How does a small protein grip a surface that mixes greasy side chains, polar groups and glycine-bearing loops? It must cover nonpolar atoms without crowding them or stranding polar ones away from water. That is the problem posed by our target, ATP synthase subunit delta from Hyphomicrobiales.

Target sequence: MTAGVERDLLGFEALLKESADLNRLVKSPVFSAEEQLNAISALLDKAGISGLAANFMKLAARNRRLFVLPSMIASFRAQVAERRGEQTAEVISASPLSDDHVAALKEALSASTGKTVTVAAHVDPKLLGGLVVKVGSRMIDASLRTKLNSLKFAMKEVG

Starting minibinder, 90 residues: SAEEADIRLYLLLYKIIADKIREFFKQPGVLTVEDAEEAREIFMRLVGRLKERAEAIGSEELVRIAEKIMREGDEVFRDYIEKEKARLAQ

Backbone model:
């Protein structure tokens, strides 16, 4: 019964991606182990994360190892995905992809990889007219980047 | 893994790019006419190479898809270039 632990660890990873304050707490040497433990305990309580996952994160804080959690969770996520025949494709575009685009990408990437693909879409305005897909060890740069970036199209003249 | 699936994936990516560029081109002056003409040429060349790959494997379906994307992309760039030339002539 590790599904609850998987959910909790992936939930914490999502919080890391959303919160600059949490990243600072985890990575900054300014905080004592006690400060990190107290802060992480309060966060876990508020997020409803308990049990083995919560105890593990608190142990990491007590041992001044909280900074390694992001990489450990990423490794765990990769192992779980491999066991399930699943693949996450990171798709970076200059503006939000439509639901139709995401659905089509999921289907085409699944056909190309032979795995069930989940699309994690990100926006980077610097990629104007560009689309970058990273799936497994493969990076697909399907953009006009060579010419448009050289003409500063993708940068949109940040002023 | 298969050449057909790879061609289909790239054609989809360029279809999405054309859709995104159409939205971008709703704003005037985002590219000079010269840069837009060069971008059009690059787009047509990249999709044209996919059409050639589709021809090499004998896929009439993928050839038709590539040709459709070339027409759609060409329309996106030409529409912007014509509007931008008219705007600058004022």

Every structure here, and every verdict on whether a substitution strengthens, weakens or maintains binding, comes from computation rather than measurement. Each trial alters the template, meaning the best binder so far, and is compared with it.

What happens with L12K in the binder's first helix and D35N in its second?

Prediction: The pair is expected to hurt. Binder L12 rests against target A104 and L105, while D35 has no steady partner. The variant cannot be placed reliably, but a charged lysine on that nonpolar patch is the likelier cause.

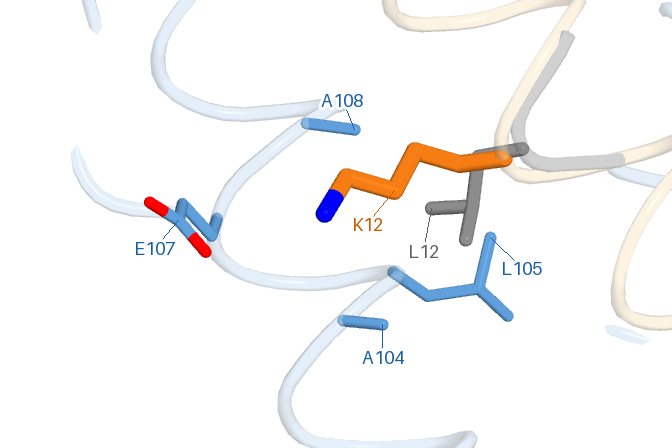
L12K near target A104, L105 and A108, with the old side chain gray, the new one orange and target residues blue. These views use one predicted model apiece and draw its polar contacts as dashes; the description keeps to bonds found in a majority of the models.

How do I16A, D19T and K20Y fare together in the first helix?

Prediction: They rank far lower. In the template, I16 covers target H101, L105 and L131, D19 hydrogen-bonds to H101, and K20 bonds to S95 and the P96 backbone. No dependable pose emerges, so lost packing and lost hydrogen bonds both remain suspects.

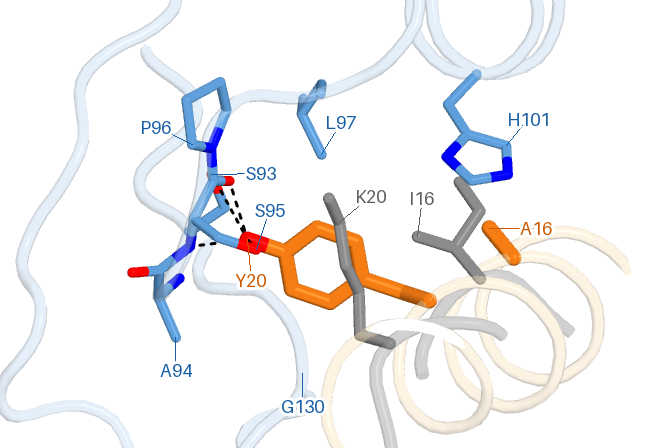
K20Y and I16A near target S95, P96, L97 and H101.

What about Y14I in the first helix with L31F in the binder's loop?

Prediction: This is expected to hurt greatly. Binder Y14 lies on target A142, which the shorter isoleucine may fail to reach; L31 has no lasting contact. With the variant's placement uncertain, neither substitution can be blamed alone.

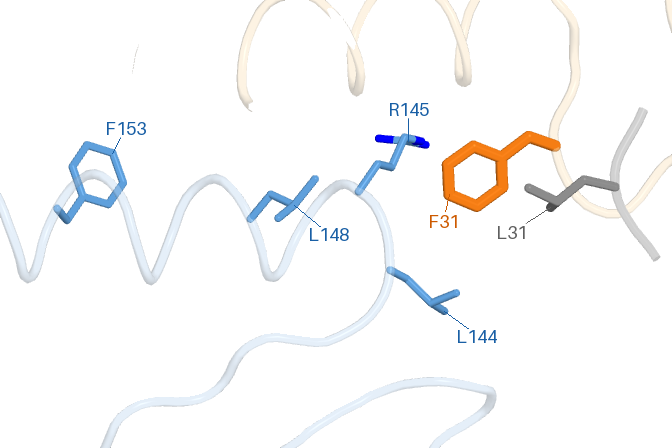
L31F near target L144, R145, L148 and F153.

Suppose we make A39F in the second helix?

Prediction: The rank is about unchanged, and the template stays. Alanine only grazes target L148, whereas phenylalanine presses on L144 and L148. Extra contact does not guarantee a better design.

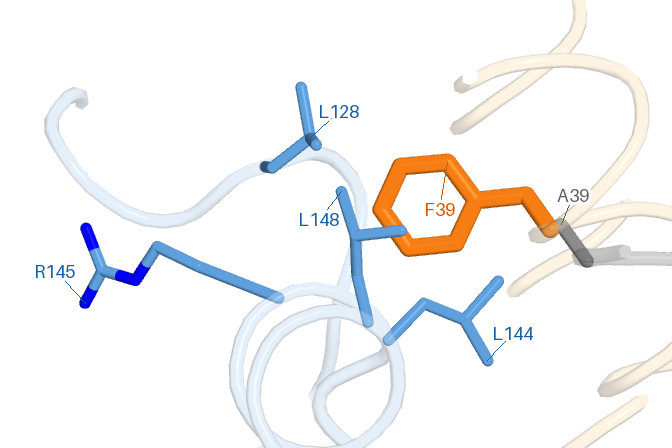
A39F near target L144 and L148.

Where do L9Y and I16L in the first helix, plus D35V, leave us?

Prediction: Far lower in rank, without a trustworthy pose. Binder L9 sits against target A108 and L109, where tyrosine may be too bulky or polar, though reshaping position 16 or removing the charge at 35 could contribute.

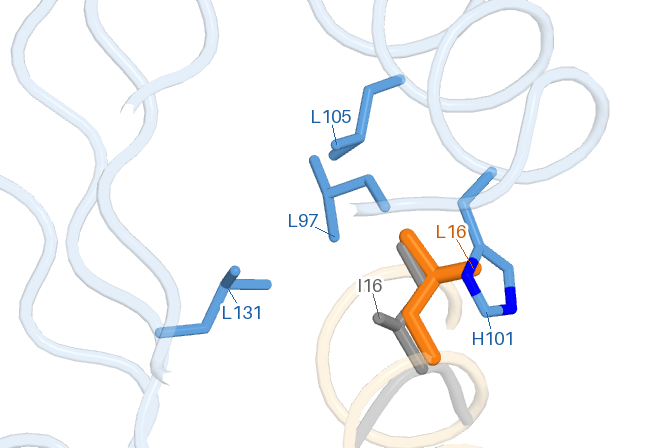
I16L, laid onto the earlier design's pose, near target H101, L105 and L131.

And L9I alone?

Prediction: It ranks lower, with no reliable placement. Isoleucine matches leucine in size and greasiness but branches nearer the backbone, which suggests that the surface at target A108 and L109 is sensitive to shape.

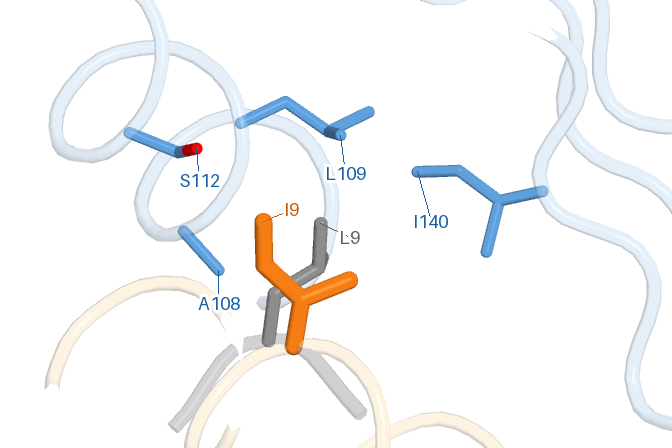
L9I near target A108, L109, S112 and I140.

What does L46R do in the second helix?

Prediction: It is expected to help, and enters the template. Leucine merely brushes target L144, while arginine hydrogen-bonds to the S143 backbone, so a long hydrogen-bond donor seems to suit this spot. Binder A39 also settles on target L144, as I42 leaves target K147.

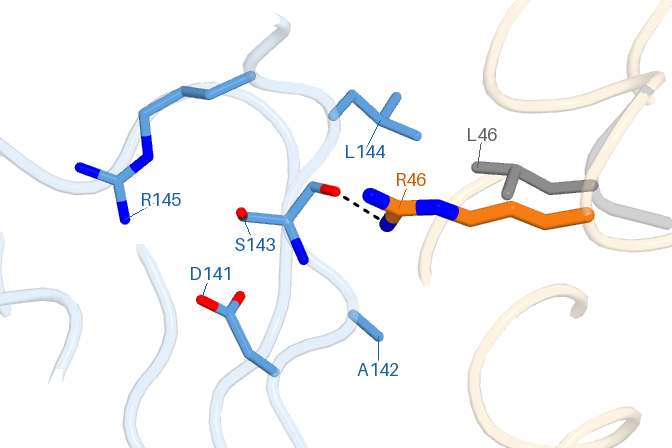
L46R near target D141, S143 and L144.

What follows from R46M?

Prediction: The design ranks lower. Methionine is long and flexible, but its side chain cannot donate the bond to target S143 and only skims K147. Binder A39 and I42 lose target L144. A new salt bridge from binder D35 to target K152, and I42's return to K147, apparently do not compensate.

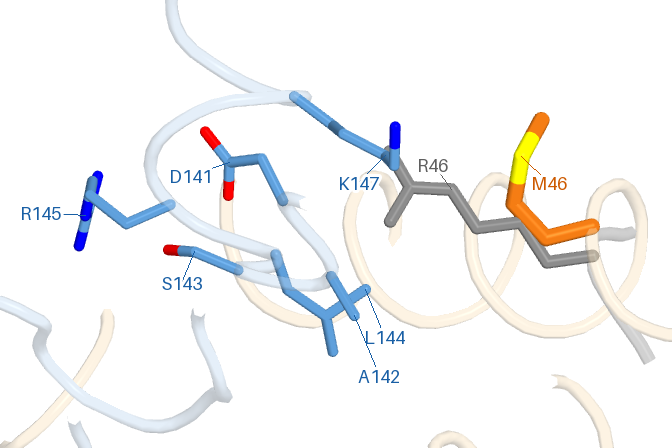
R46M near target S143, L144 and K147.

How does the combination L9W, Y14I and K20Y compare?

Prediction: It ranks far lower, and its pose is unresolved. At stake are L9's fit against target A108 and L109, Y14's against A142, and K20's bonds to S95 and P96. Tryptophan may crowd its site, but the effects cannot be separated.

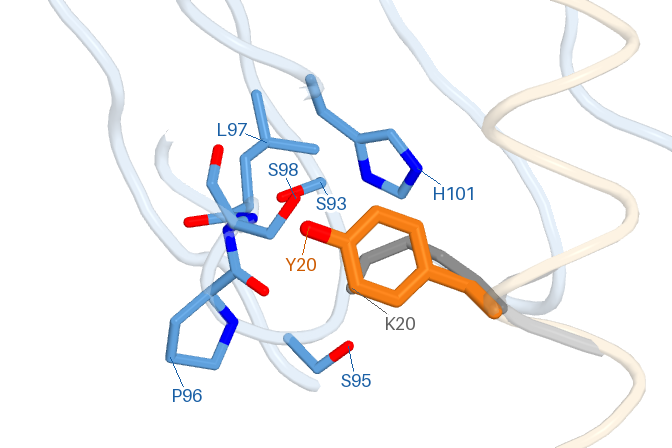
K20Y, laid onto the earlier design's pose, near target S95, P96 and L97.

What if we exchange isomers in the first helix, with L13I and I21L?

Prediction: The pair ranks higher, and both are kept. Binder position 13 retains target L131 and trades A142 for I140, position 21 stays in only glancing contact, and I16 loses target L131. A better fit at 13 is plausible, but the contacts do not clearly explain the gain.

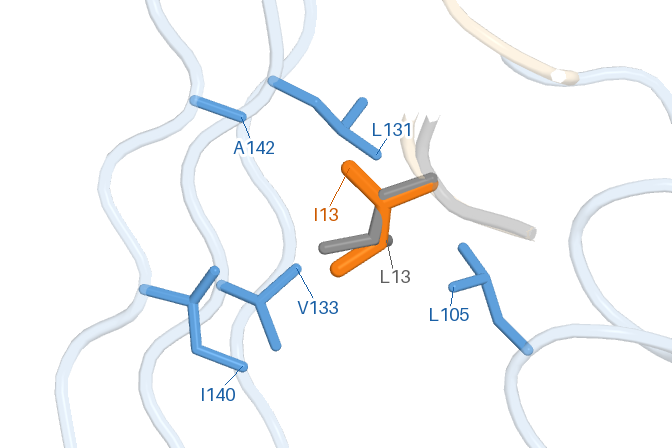
L13I near target L131, I140 and A142.

What comes of L9E?

Prediction: It is expected to hurt badly. Binder L9 now lies against target A108, L109 and S112. Glutamate yields no credible pose, probably because burying a carboxylate on this mostly nonpolar surface strips away its water for little return.

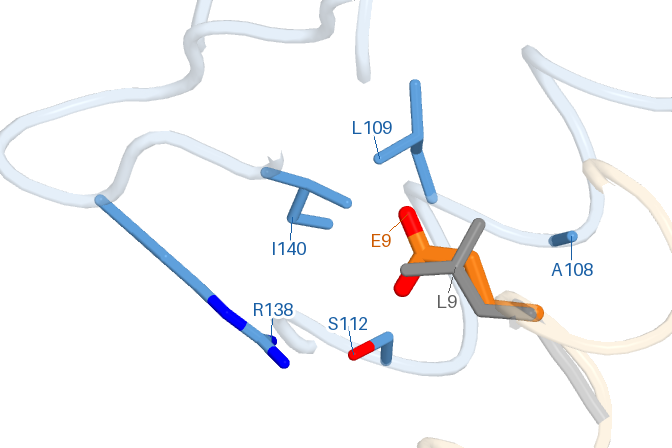
L9E, laid onto the earlier design's pose, near target A108, L109 and S112.

How about L9M, L31F and R46S together?

Prediction: They rank lower. Methionine keeps target L109 and S112 but exchanges A108 for I140, and phenylalanine adds target L148 to its hold on L128. The short serine loses the bond to target S143. That loss may outweigh the contacts gained here and elsewhere, in keeping with R46M, though it is not isolated.

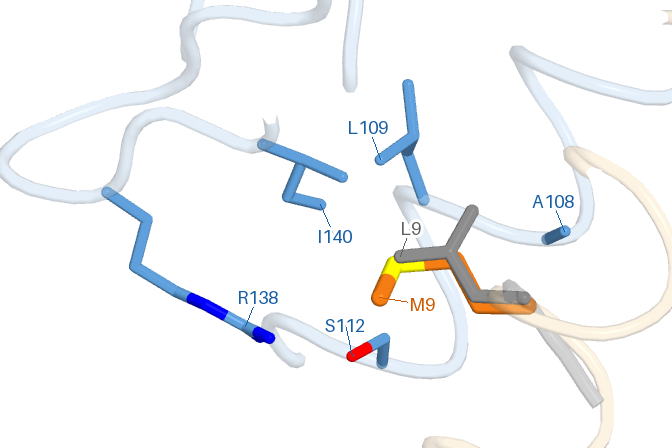
L9M near target A108, L109, S112 and I140.

What is the effect of L31W in the loop?

Prediction: Tryptophan is expected to help, and joins the template. Leucine leans on target L128; tryptophan covers L128 and G129 and hydrogen-bonds to the L128 backbone. Its broad ring and NH donor seem well matched to a loop where glycine leaves the backbone accessible. Meanwhile, binder K20 gains target L97 and the S95 backbone, and binder F24 lets go of L128.

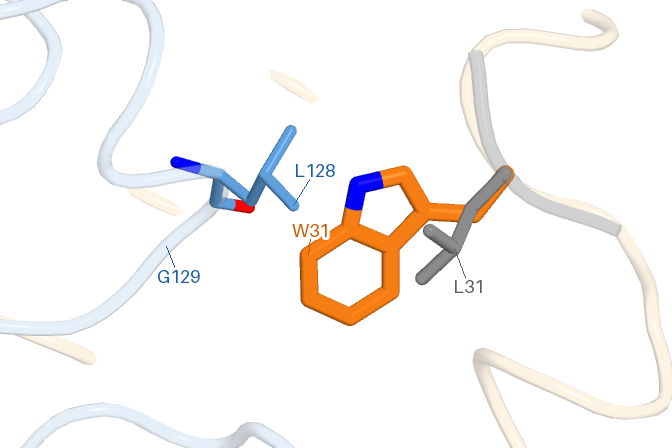
L31W near target L128 and G129.

What do L9A and I16M do together in the first helix?

Prediction: They rank far lower. Alanine keeps target A108 but loses L109 and S112, while methionine, like isoleucine, covers target H101 and L105. Binder L12 also leaves target L105, and binder D19 loses its bond to target H101. A gap at position 9 probably outweighs contacts gained elsewhere, though methionine may share the blame.

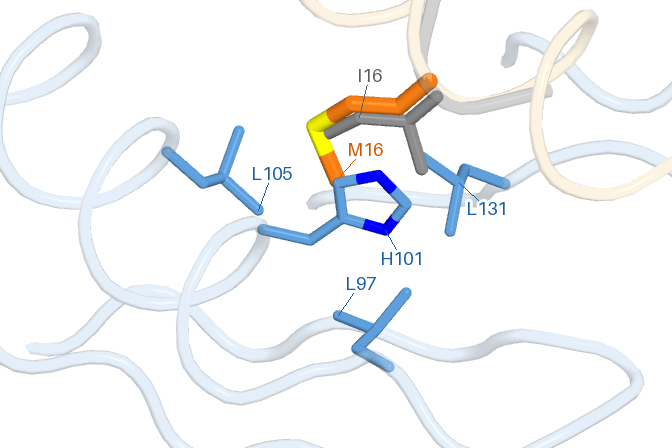
I16M near target H101, L105 and L131.

Where do I17V and F24A in the first helix, with R49P in the second, land?

Prediction: They rank higher, and all are carried forward. The smaller valine keeps target G130 and moves from L131 and A142 to L144. Binder I13, I16 and L21 gain target V133, L131 and G129 respectively, although K20 and R46 lose their bonds to the S95 and S143 backbones. Positions 24 and 49 have no steady target contact before or after. The first helix may seat more snugly, but no single substitution earns the credit, and proline usually strains a helix.

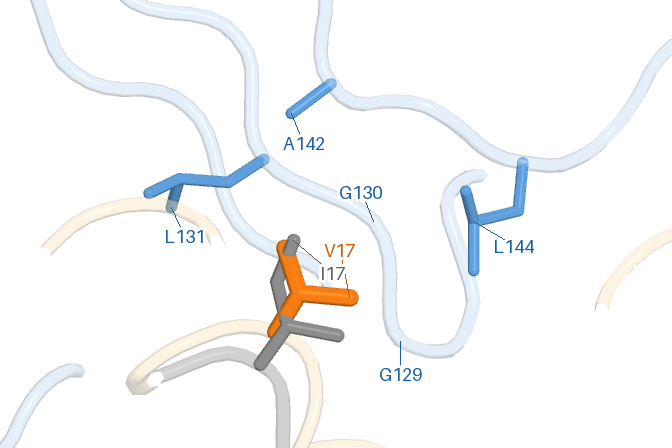
I17V near target G130, L131, A142 and L144.

How does the first helix take I13F, I16V and K20Q?

Prediction: The trio is expected to hurt. Phenylalanine picks up target L105 as valine gives it up. Glutamine hydrogen-bonds to target S95 and P96 but lacks lysine's charge and its packing against S95 and G129. Crowding at 13 or thinner coverage at 16 and 20 could be responsible.

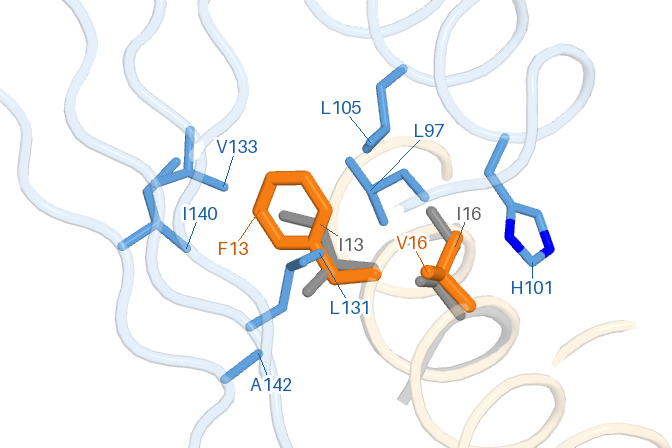
I13F and I16V near target H101, L105, L131, V133 and I140.

The best design overall carries L13I, I17V, I21L, F24A, L31W, L46R and R49P. It ranks far higher than the start, and its interface is modelled with confidence.

Final sequence: SAEEADIRLYLLIYKIVADKLREAFKQPGVWTVEDAEEAREIFMRRVGPLKERAEAIGSEELVRIAEKIMREGDEVFRDYIEKEKARLAQ

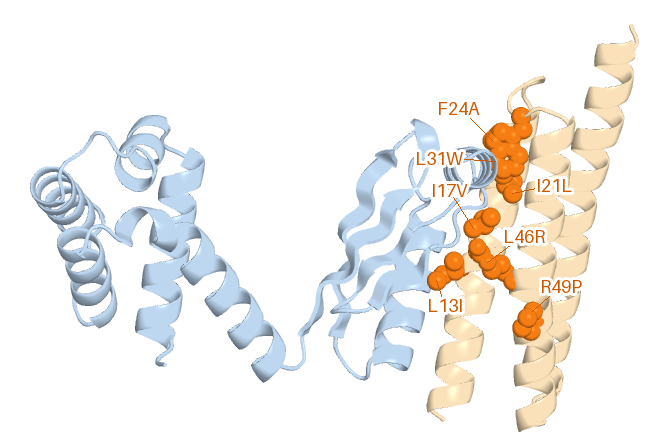
The whole final complex, with the target pale blue, the binder pale orange and side chains that differ from the start as orange spheres.

So what does this target want from a binder? The predictions favor a largely nonpolar face on the first helix: L9 and L12 against the target helix from A104 to S112, with I13, Y14, I16 and V17 spread over target L105, L131, V133, I140, A142 and L144. Polar groups line the rim, where binder D6 and Y10 meet target R138, D19 meets H101, and K20 meets S95 and P96. They also favor two large donors that reach the target's backbone, tryptophan at 31 beside L128 and arginine at 46, now bonded to D141, while binder A39, I42 and F43 cover target L144.

The predictions argue against charge at 9 or 12, against giving up arginine at 46, and against replacing leucine at 9, where every variant ranks lower. Changes at 14, 16, 19 and 20 also look unfavorable, though they appear only in combinations.